Nanobody variants against a lipocalin-like domain-containing protein

Target, a lipocalin-like domain-containing protein from Alphaproteobacteria: MLLISAQGHADPGPGGPFHGLSGHWSGAGTITMANGATARIRCKATYAVNATGKSVQQTLRCASDSYRLEINSNVISEGGSLSGSWAEATRGVSGNISGRASGAEIVANVAGGGFTARLDVRIQGERQSVTIRPQGGTDVTAVSIALRKG

Starting nanobody, numbered sequentially along the chain: EVQLVESGGGVVQPGGSLRLSCAASGFTISTYPMYWYRQAAGIERELIAYITIDGRTKYVDSVKGRFTISRDNSENTMYLQMNSLRAEDTGLYYCAREYYLSLLGNRPGQEQLHWGQGTLVTVSS

In silico complex, binder last:
């Protein structure tokens, strides 16, 4: 064994996959409808991340004149595989989360109450982008949210 | 303030037709799904038809093929064309809109709706 390869630097980086999320985030997003129309929303997110960076509690609140979204979720990462639950308070719907985290990207599927969607979250420093792609049965085809810490 | 005002109800013989109107104010009608409900005496309100933001329409089986929902965005008004009316179509007819839109695609519960005052349809011989 040689040295170090040790890879010690191949060791875990700064923590688990949720490490950089902790704190308060705010920003804006765009809802895209099936007919191409768009609507703007403003969002705030709060993340409580445990010491290992492998468990997170999230609150996401988004609103406009027409839309309300209030989601609470709990997600655990084990070896990069994600599992957890979500609840949306405006319509009282809840369900499960599954997915993967790799590097600065989280890709997840959410399901419950007849709703399914794919989520893509990318974190880069104090910026975060969230893409939500609902599947079938709704007028909404995409939600894109850009958040900054603070 | 969101307001919905139904009109066009009346007395009609079986087999007849009526067109109901739902005039909206306080919002742009094409930015929300819009719903028609009806309520027969002694029964809870029931959904009968709705139109989505992108204009797709859905009907319950008992009215499918006889009723047509539409909207005119320039008049900010939704319509329900009712043909081949039957005695069991008698009731108060309401239009409705969600208080807030849902990304989940599921229908709102009745407690999540703004209601109009209703317009009475009576089908009798």

All structures here were generated by computer, and the effects on binding were predicted from those models rather than measured.

The first candidate carried L104→F in the binder's CDR3, and predicted affinity increased over the starting design. Leucine had rested against target W86, E88, V93 and F115. Phenylalanine kept those neighbours and also reached target L69, while binder N106 gained a hydrogen bond to the backbone of target R91. The larger ring probably filled this mostly hydrophobic, partly aromatic patch more completely. This candidate became the reference, the design on which further changes were made and judged.

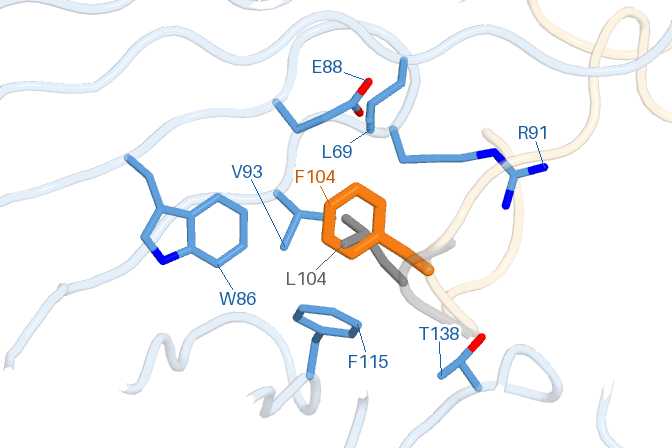
L104→F, with the old side chain in gray, the new one in orange, and target residues including L69, W86, V93 and F115 in blue. Here and below, any dashes link polar atoms that lie close in one sampled model; the text counts only contacts that most of the models share.

Y100→E and P108→Y were made together in CDR3, and the candidate was predicted to bind much more weakly. Binder Y100 had lain along target S66, Y67 and R68, hydrogen bonding to R68, and P108 had leaned on target R91. The variant could not be placed reliably on the target, so its contacts were unknown, and the loss could not be assigned to either change. Neither was kept.

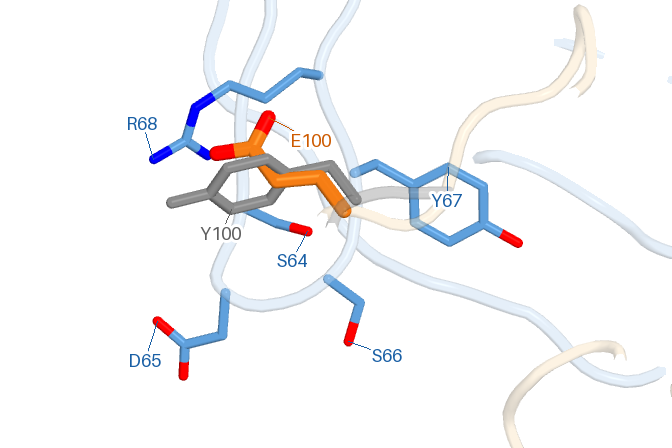
Y100→E beside target S66, Y67 and R68, with the variant laid onto the earlier design's pose.

For D54→L in CDR2, the predicted effect was positive. The aspartate had held a negative charge close to target D139, whereas leucine packed against both that residue and target N35. Relief of charge repulsion, together with the added packing, was the likely explanation. L54 joined F104 in the reference.

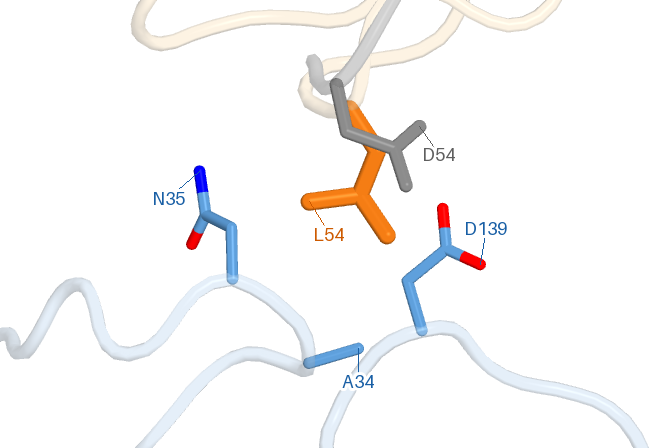
D54→L next to target A34, N35 and D139.

With Y100→T alone in CDR3, predicted affinity decreased. Threonine still touched target R68, as tyrosine had, and its backbone formed a hydrogen bond to target R91. The contacts therefore did not explain the decline, although a short side chain may cover an arginine less well than a broad ring does. The reference kept Y100.

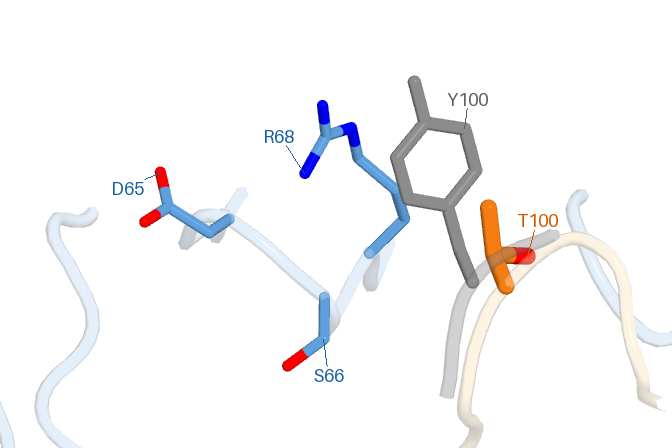
Y100→T with target D65, S66 and R68.

The CDR3 change F104→G was expected to reduce affinity sharply. In place of the ring's contacts with target L69, W86, E88, V93 and F115, glycine only grazed F115. Nearby hydrogen bonds also disappeared, from binder G105 to target G137 and from binder N106 to target R91. Removing the side chain presumably left the patch unfilled and loosened the loop, and new CDR2 contacts with target A34 and D139 did not compensate. F104 stayed.

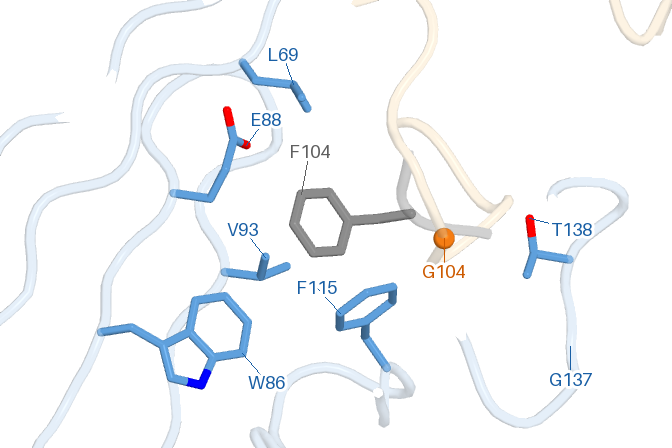
F104→G among target L69, W86, E88, V93 and F115.

A candidate with L103→I, also in CDR3, was predicted to bind more tightly. Both isomers packed against target L69, V140 and V143 and made a backbone hydrogen bond to T138, but isoleucine exchanged contact with target I31 for I132. Its branch, set closer to the backbone, may have fitted these aliphatic residues better, though the contacts gave no clear reason and the backbone bond between binder G105 and target G137 was lost. I103 was carried forward.

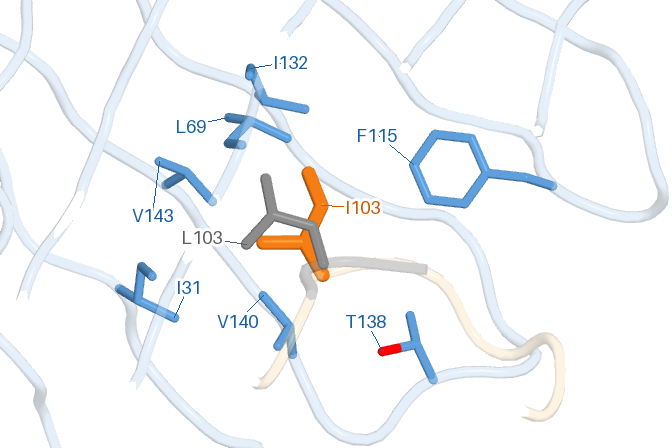
L103→I surrounded by target I31, L69, I132, V140 and V143.

When E98→P and G105→D were combined in CDR3, predicted affinity increased greatly. Binder E98 had formed a salt bridge with target R91, which proline scarcely reached. Binder G105 had only brushed target G137 and T138, while D105 settled against G137 with a hydrogen bond between their backbones. In CDR2, I53 and L54 gained backbone hydrogen bonds to target D139, and L54 reached target M33. Against this, binder Y32 and F104 lost packing with target S66 and L69, respectively, and Y100 lost its hydrogen bond to target R68. Adding a proline and removing a glycine may have stiffened the loop in a useful shape, but their contributions could not be separated. Both changes entered the reference.

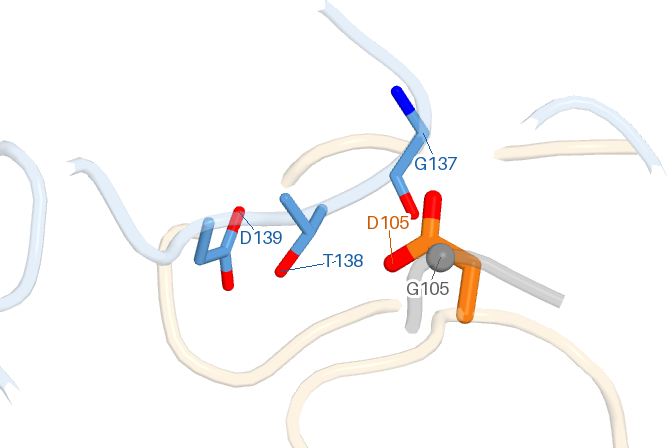
G105→D alongside target G137, T138 and D139.

F104→D in CDR3 had a strongly negative predicted effect. Phenylalanine had contacted target W86, E88, R91, V93 and F115, and aspartate retained only F115. The binder shifted on the target, losing contacts from L54 to target M33 and from Y100 to target S66 and R91. A small charged group was probably ill suited to a nonpolar patch bordered by the target's acidic E88. The reference was unchanged.

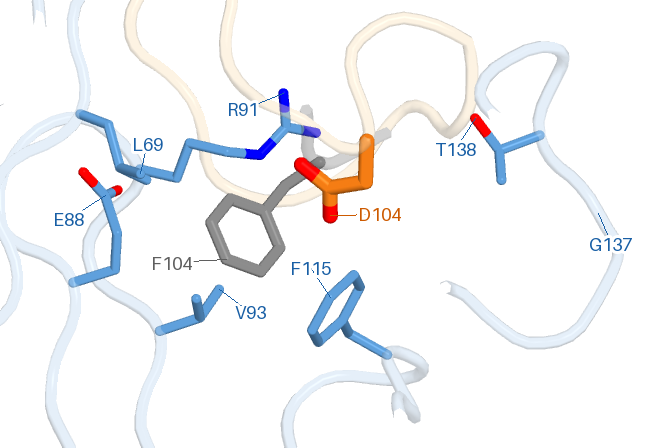
F104→D facing target L69, E88, R91, V93 and F115.

In CDR2, L54→R gave a candidate predicted to bind far more weakly. Arginine formed a salt bridge with target D139 and still touched A34, but gave up leucine's packing against target M33 and N35. Binder R56 and I103 also lost contact with target T138 and V143, respectively. Since leucine outranked both an acid and a base here, nonpolar fit seemed to matter more than charge pairing. L54 was retained.

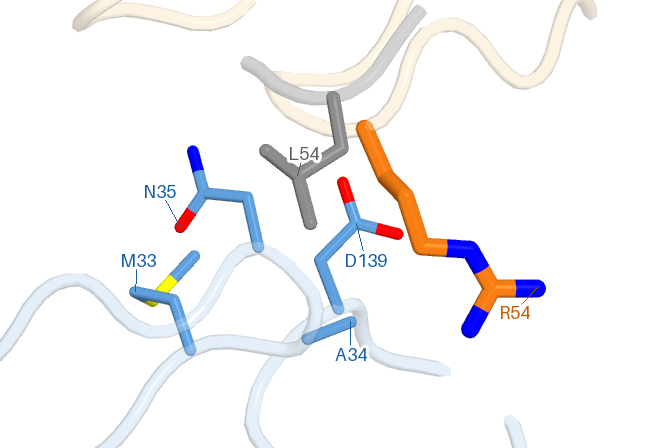
L54→R near target M33, A34, N35 and D139.

Predicted affinity decreased with D105→N in CDR3. Asparagine packed against target G137 and T138 and hydrogen bonded to the G137 backbone through its side chain, replacing the bond between backbones. Farther away, binder I53 lost its backbone bond to target D139, and L54 parted from target M33 and A34. Aspartate may thus have supported an arrangement that seated CDR2 better, and it remained in the reference.

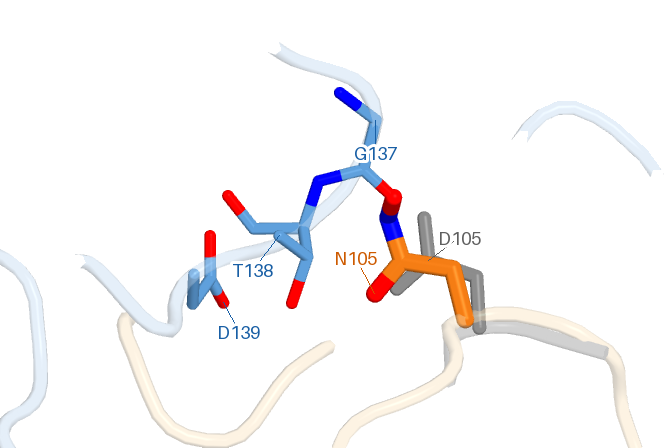
D105→N with target G137, T138 and D139.

R56→Y in CDR2 was expected to reduce affinity. Arginine had lain against target T138 and formed a salt bridge with D139, whereas tyrosine made only marginal contact with D139. The backbone bonds from binder I53 and L54 to that aspartate went too. Losing the charge pair probably outweighed the hydrogen bonds gained by binder Y100 and D105. The change was set aside.

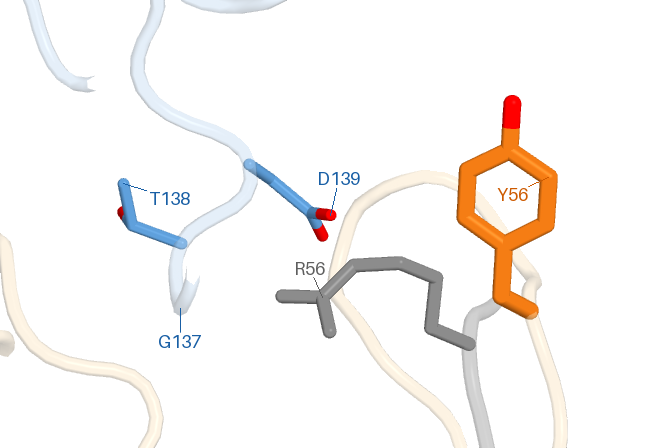
R56→Y beside target G137, T138 and D139.

After I53→V in CDR2, predicted affinity was about the same. Valine preserved both the packing against target M33 and the backbone hydrogen bond to target D139, which suggested that isoleucine's extra carbon contributed little. The reference kept I53.

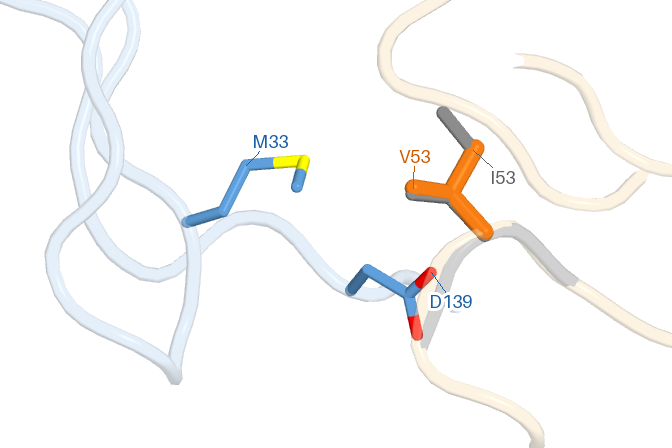
I53→V next to target M33 and D139.

The candidate carrying S102→G in CDR3 showed a large decrease in predicted affinity. Serine had sat against target R91, while glycine only skimmed target Y67, R68, R91 and V140. Its binder neighbours rearranged: Y100 lost target S66, I103 traded target I31 for I132, and the backbone bond of F104 moved from target R91 to T138. Glycine's flexibility may have unsettled this closely engaged stretch of the loop. S102 stayed.

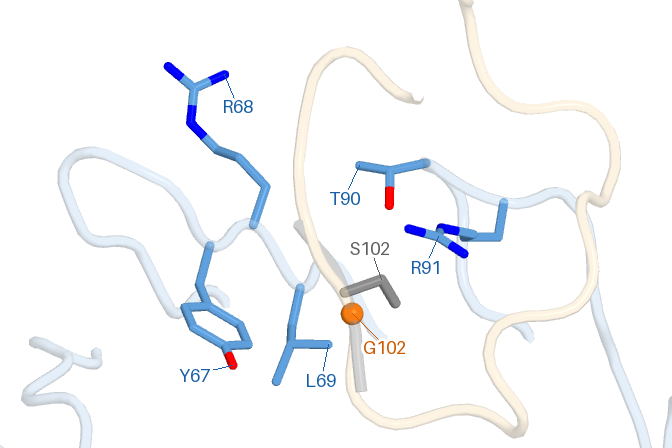
S102→G among target Y67, R68, L69, T90 and R91.

For P108→D, farther along CDR3, the predicted effect was negative. Proline had rested on target R91, but aspartate found no consistent partner despite carrying the opposite charge to that arginine. Binder Y100 lost its packing with target S66, and F104 its backbone bond to target R91. The proline ring plausibly supplied both a contact surface and a restraint on the loop, and it was retained.

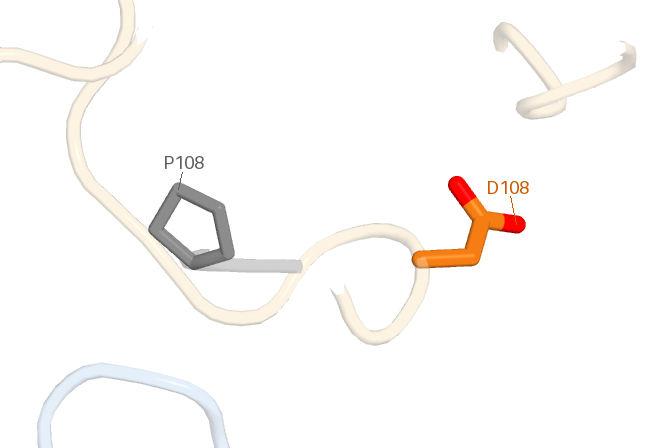
P108→D, with the old binder laid onto the new pose and no target residue close enough to draw.

With Y100→S in CDR3, the nanobody was predicted to bind much more weakly. Tyrosine had packed against target S66 and R68, with a backbone hydrogen bond to target R91. The serine variant yielded no trustworthy binding arrangement from which to read new contacts. Taken with the threonine result, this suggested that a hydroxyl on a small side chain could not stand in for the aromatic ring. The reference stood.

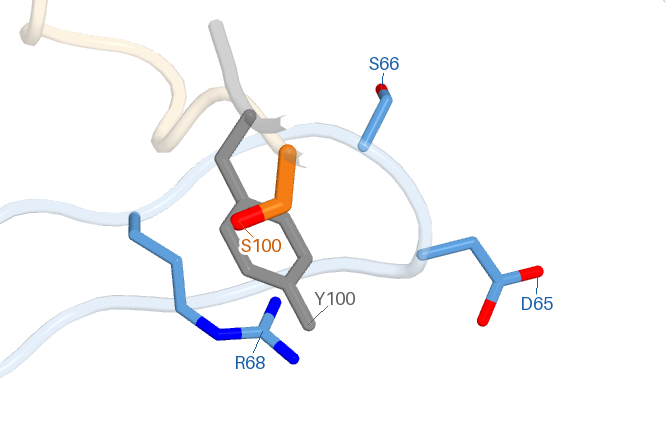
Y100→S near target D65, S66 and R68, with the variant superimposed on the earlier design's pose.

P108→A in CDR3 was expected to reduce affinity greatly. Alanine lost proline's contact with target R91 and made no lasting replacement. The binder shifted, and although F104 reached target L69, binder L54, Y100 and I103 came away from target M33, S66 and V143, respectively. That both alanine and aspartate fell short pointed to the loss of proline itself as the likely cause. P108 remained.

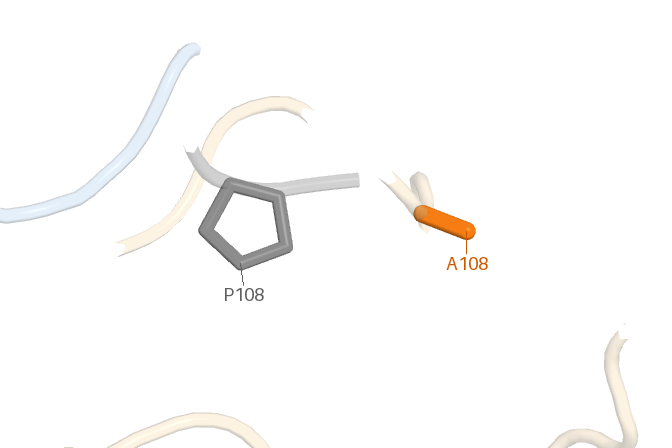
P108→A, with the old binder superimposed on the new pose and no target residue within drawing range.

Predicted affinity decreased steeply for S102→W in CDR3. Tryptophan kept serine's contact with target R91 and extended to L69, E88 and V93, while binder Q110 and E111 formed new interactions with R91. However, binder Y100, I103 and F104 lost their respective contacts with target S66, V140 and W86. The bulky ring appeared to compete for surface that its neighbours used better. The change was not kept.

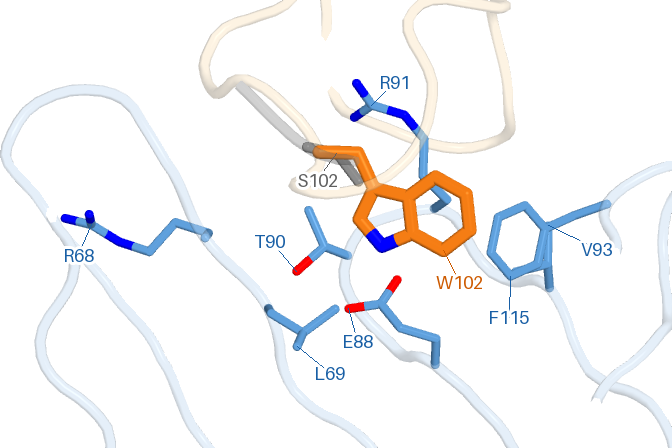
S102→W with target L69, E88, R91 and V93.

Y35→K in CDR1 had a negative predicted effect. Tyrosine had been only just within reach of target R91, and lysine held no persistent target contact. Binder Q110 gained contact with target G92 and E111 a salt bridge with target R91, but Y100 and I103 lost packing with target S66 and I31, and F104 lost its backbone bond to R91. The effect was probably indirect, with tyrosine helping to position CDR3. The reference kept Y35.

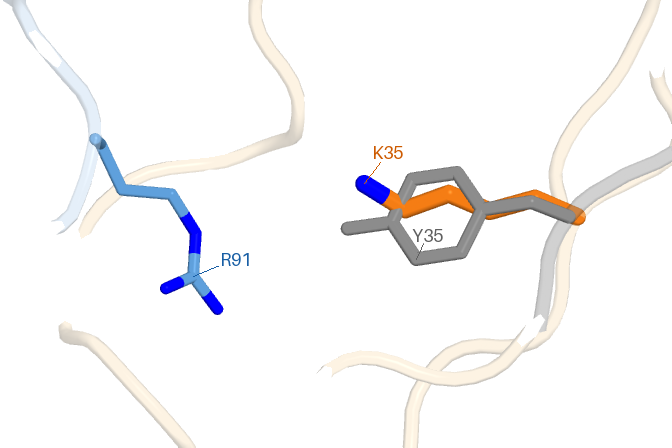
Y35→K shown with target R91.

The best design overall was the reference carrying D54→L, E98→P, L103→I, L104→F and G105→D. Its interface was modelled with confidence, and it was predicted to bind far more tightly than the starting nanobody.

Final sequence: EVQLVESGGGVVQPGGSLRLSCAASGFTISTYPMYWYRQAAGIERELIAYITILGRTKYVDSVKGRFTISRDNSENTMYLQMNSLRAEDTGLYYCARPYYLSIFDNRPGQEQLHWGQGTLVTVSS

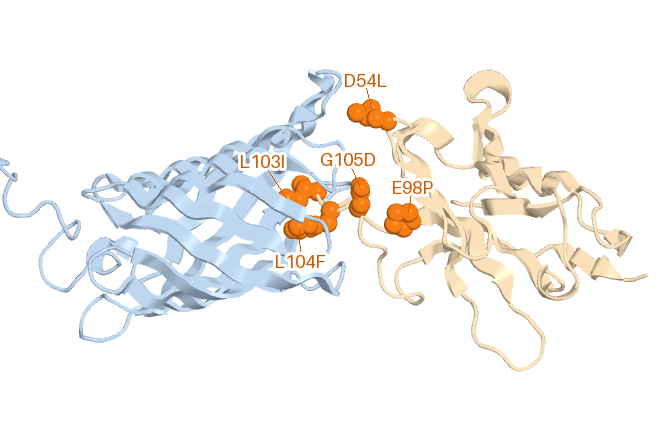
The whole final complex, with the target in pale blue, the binder in pale orange and the side chains that differ from the start as orange spheres.

The predictions favored a binder whose CDR3 covered the hydrophobic residues on the target's strands. Binder position 104 did best with phenylalanine against target W86, V93 and F115, and position 103 with isoleucine against target I31, L69, V140 and V143. Around them, the preferred binder residues were an aromatic Y100 over target S66 and R68, and a small S102 and a rigid P108 against target R91. Binder L101, which was never varied, paired its backbone with target S66 and R68. P98 and D105 were favored together in the binder, with aspartate preferred to asparagine beside target G137. In CDR2, the predictions favored a nonpolar L54 against target M33 to N35 and a positive R56 paired with target D139, while position 53 accepted isoleucine or valine.

The predictions disfavored glycine or aspartate at binder position 104, small polar residues at 100, either charge at 54, and glycine or tryptophan at 102, as well as the replacements tried for P108, R56 and Y35. A new salt bridge or a larger side chain did not raise predicted affinity when it came at the expense of existing packing.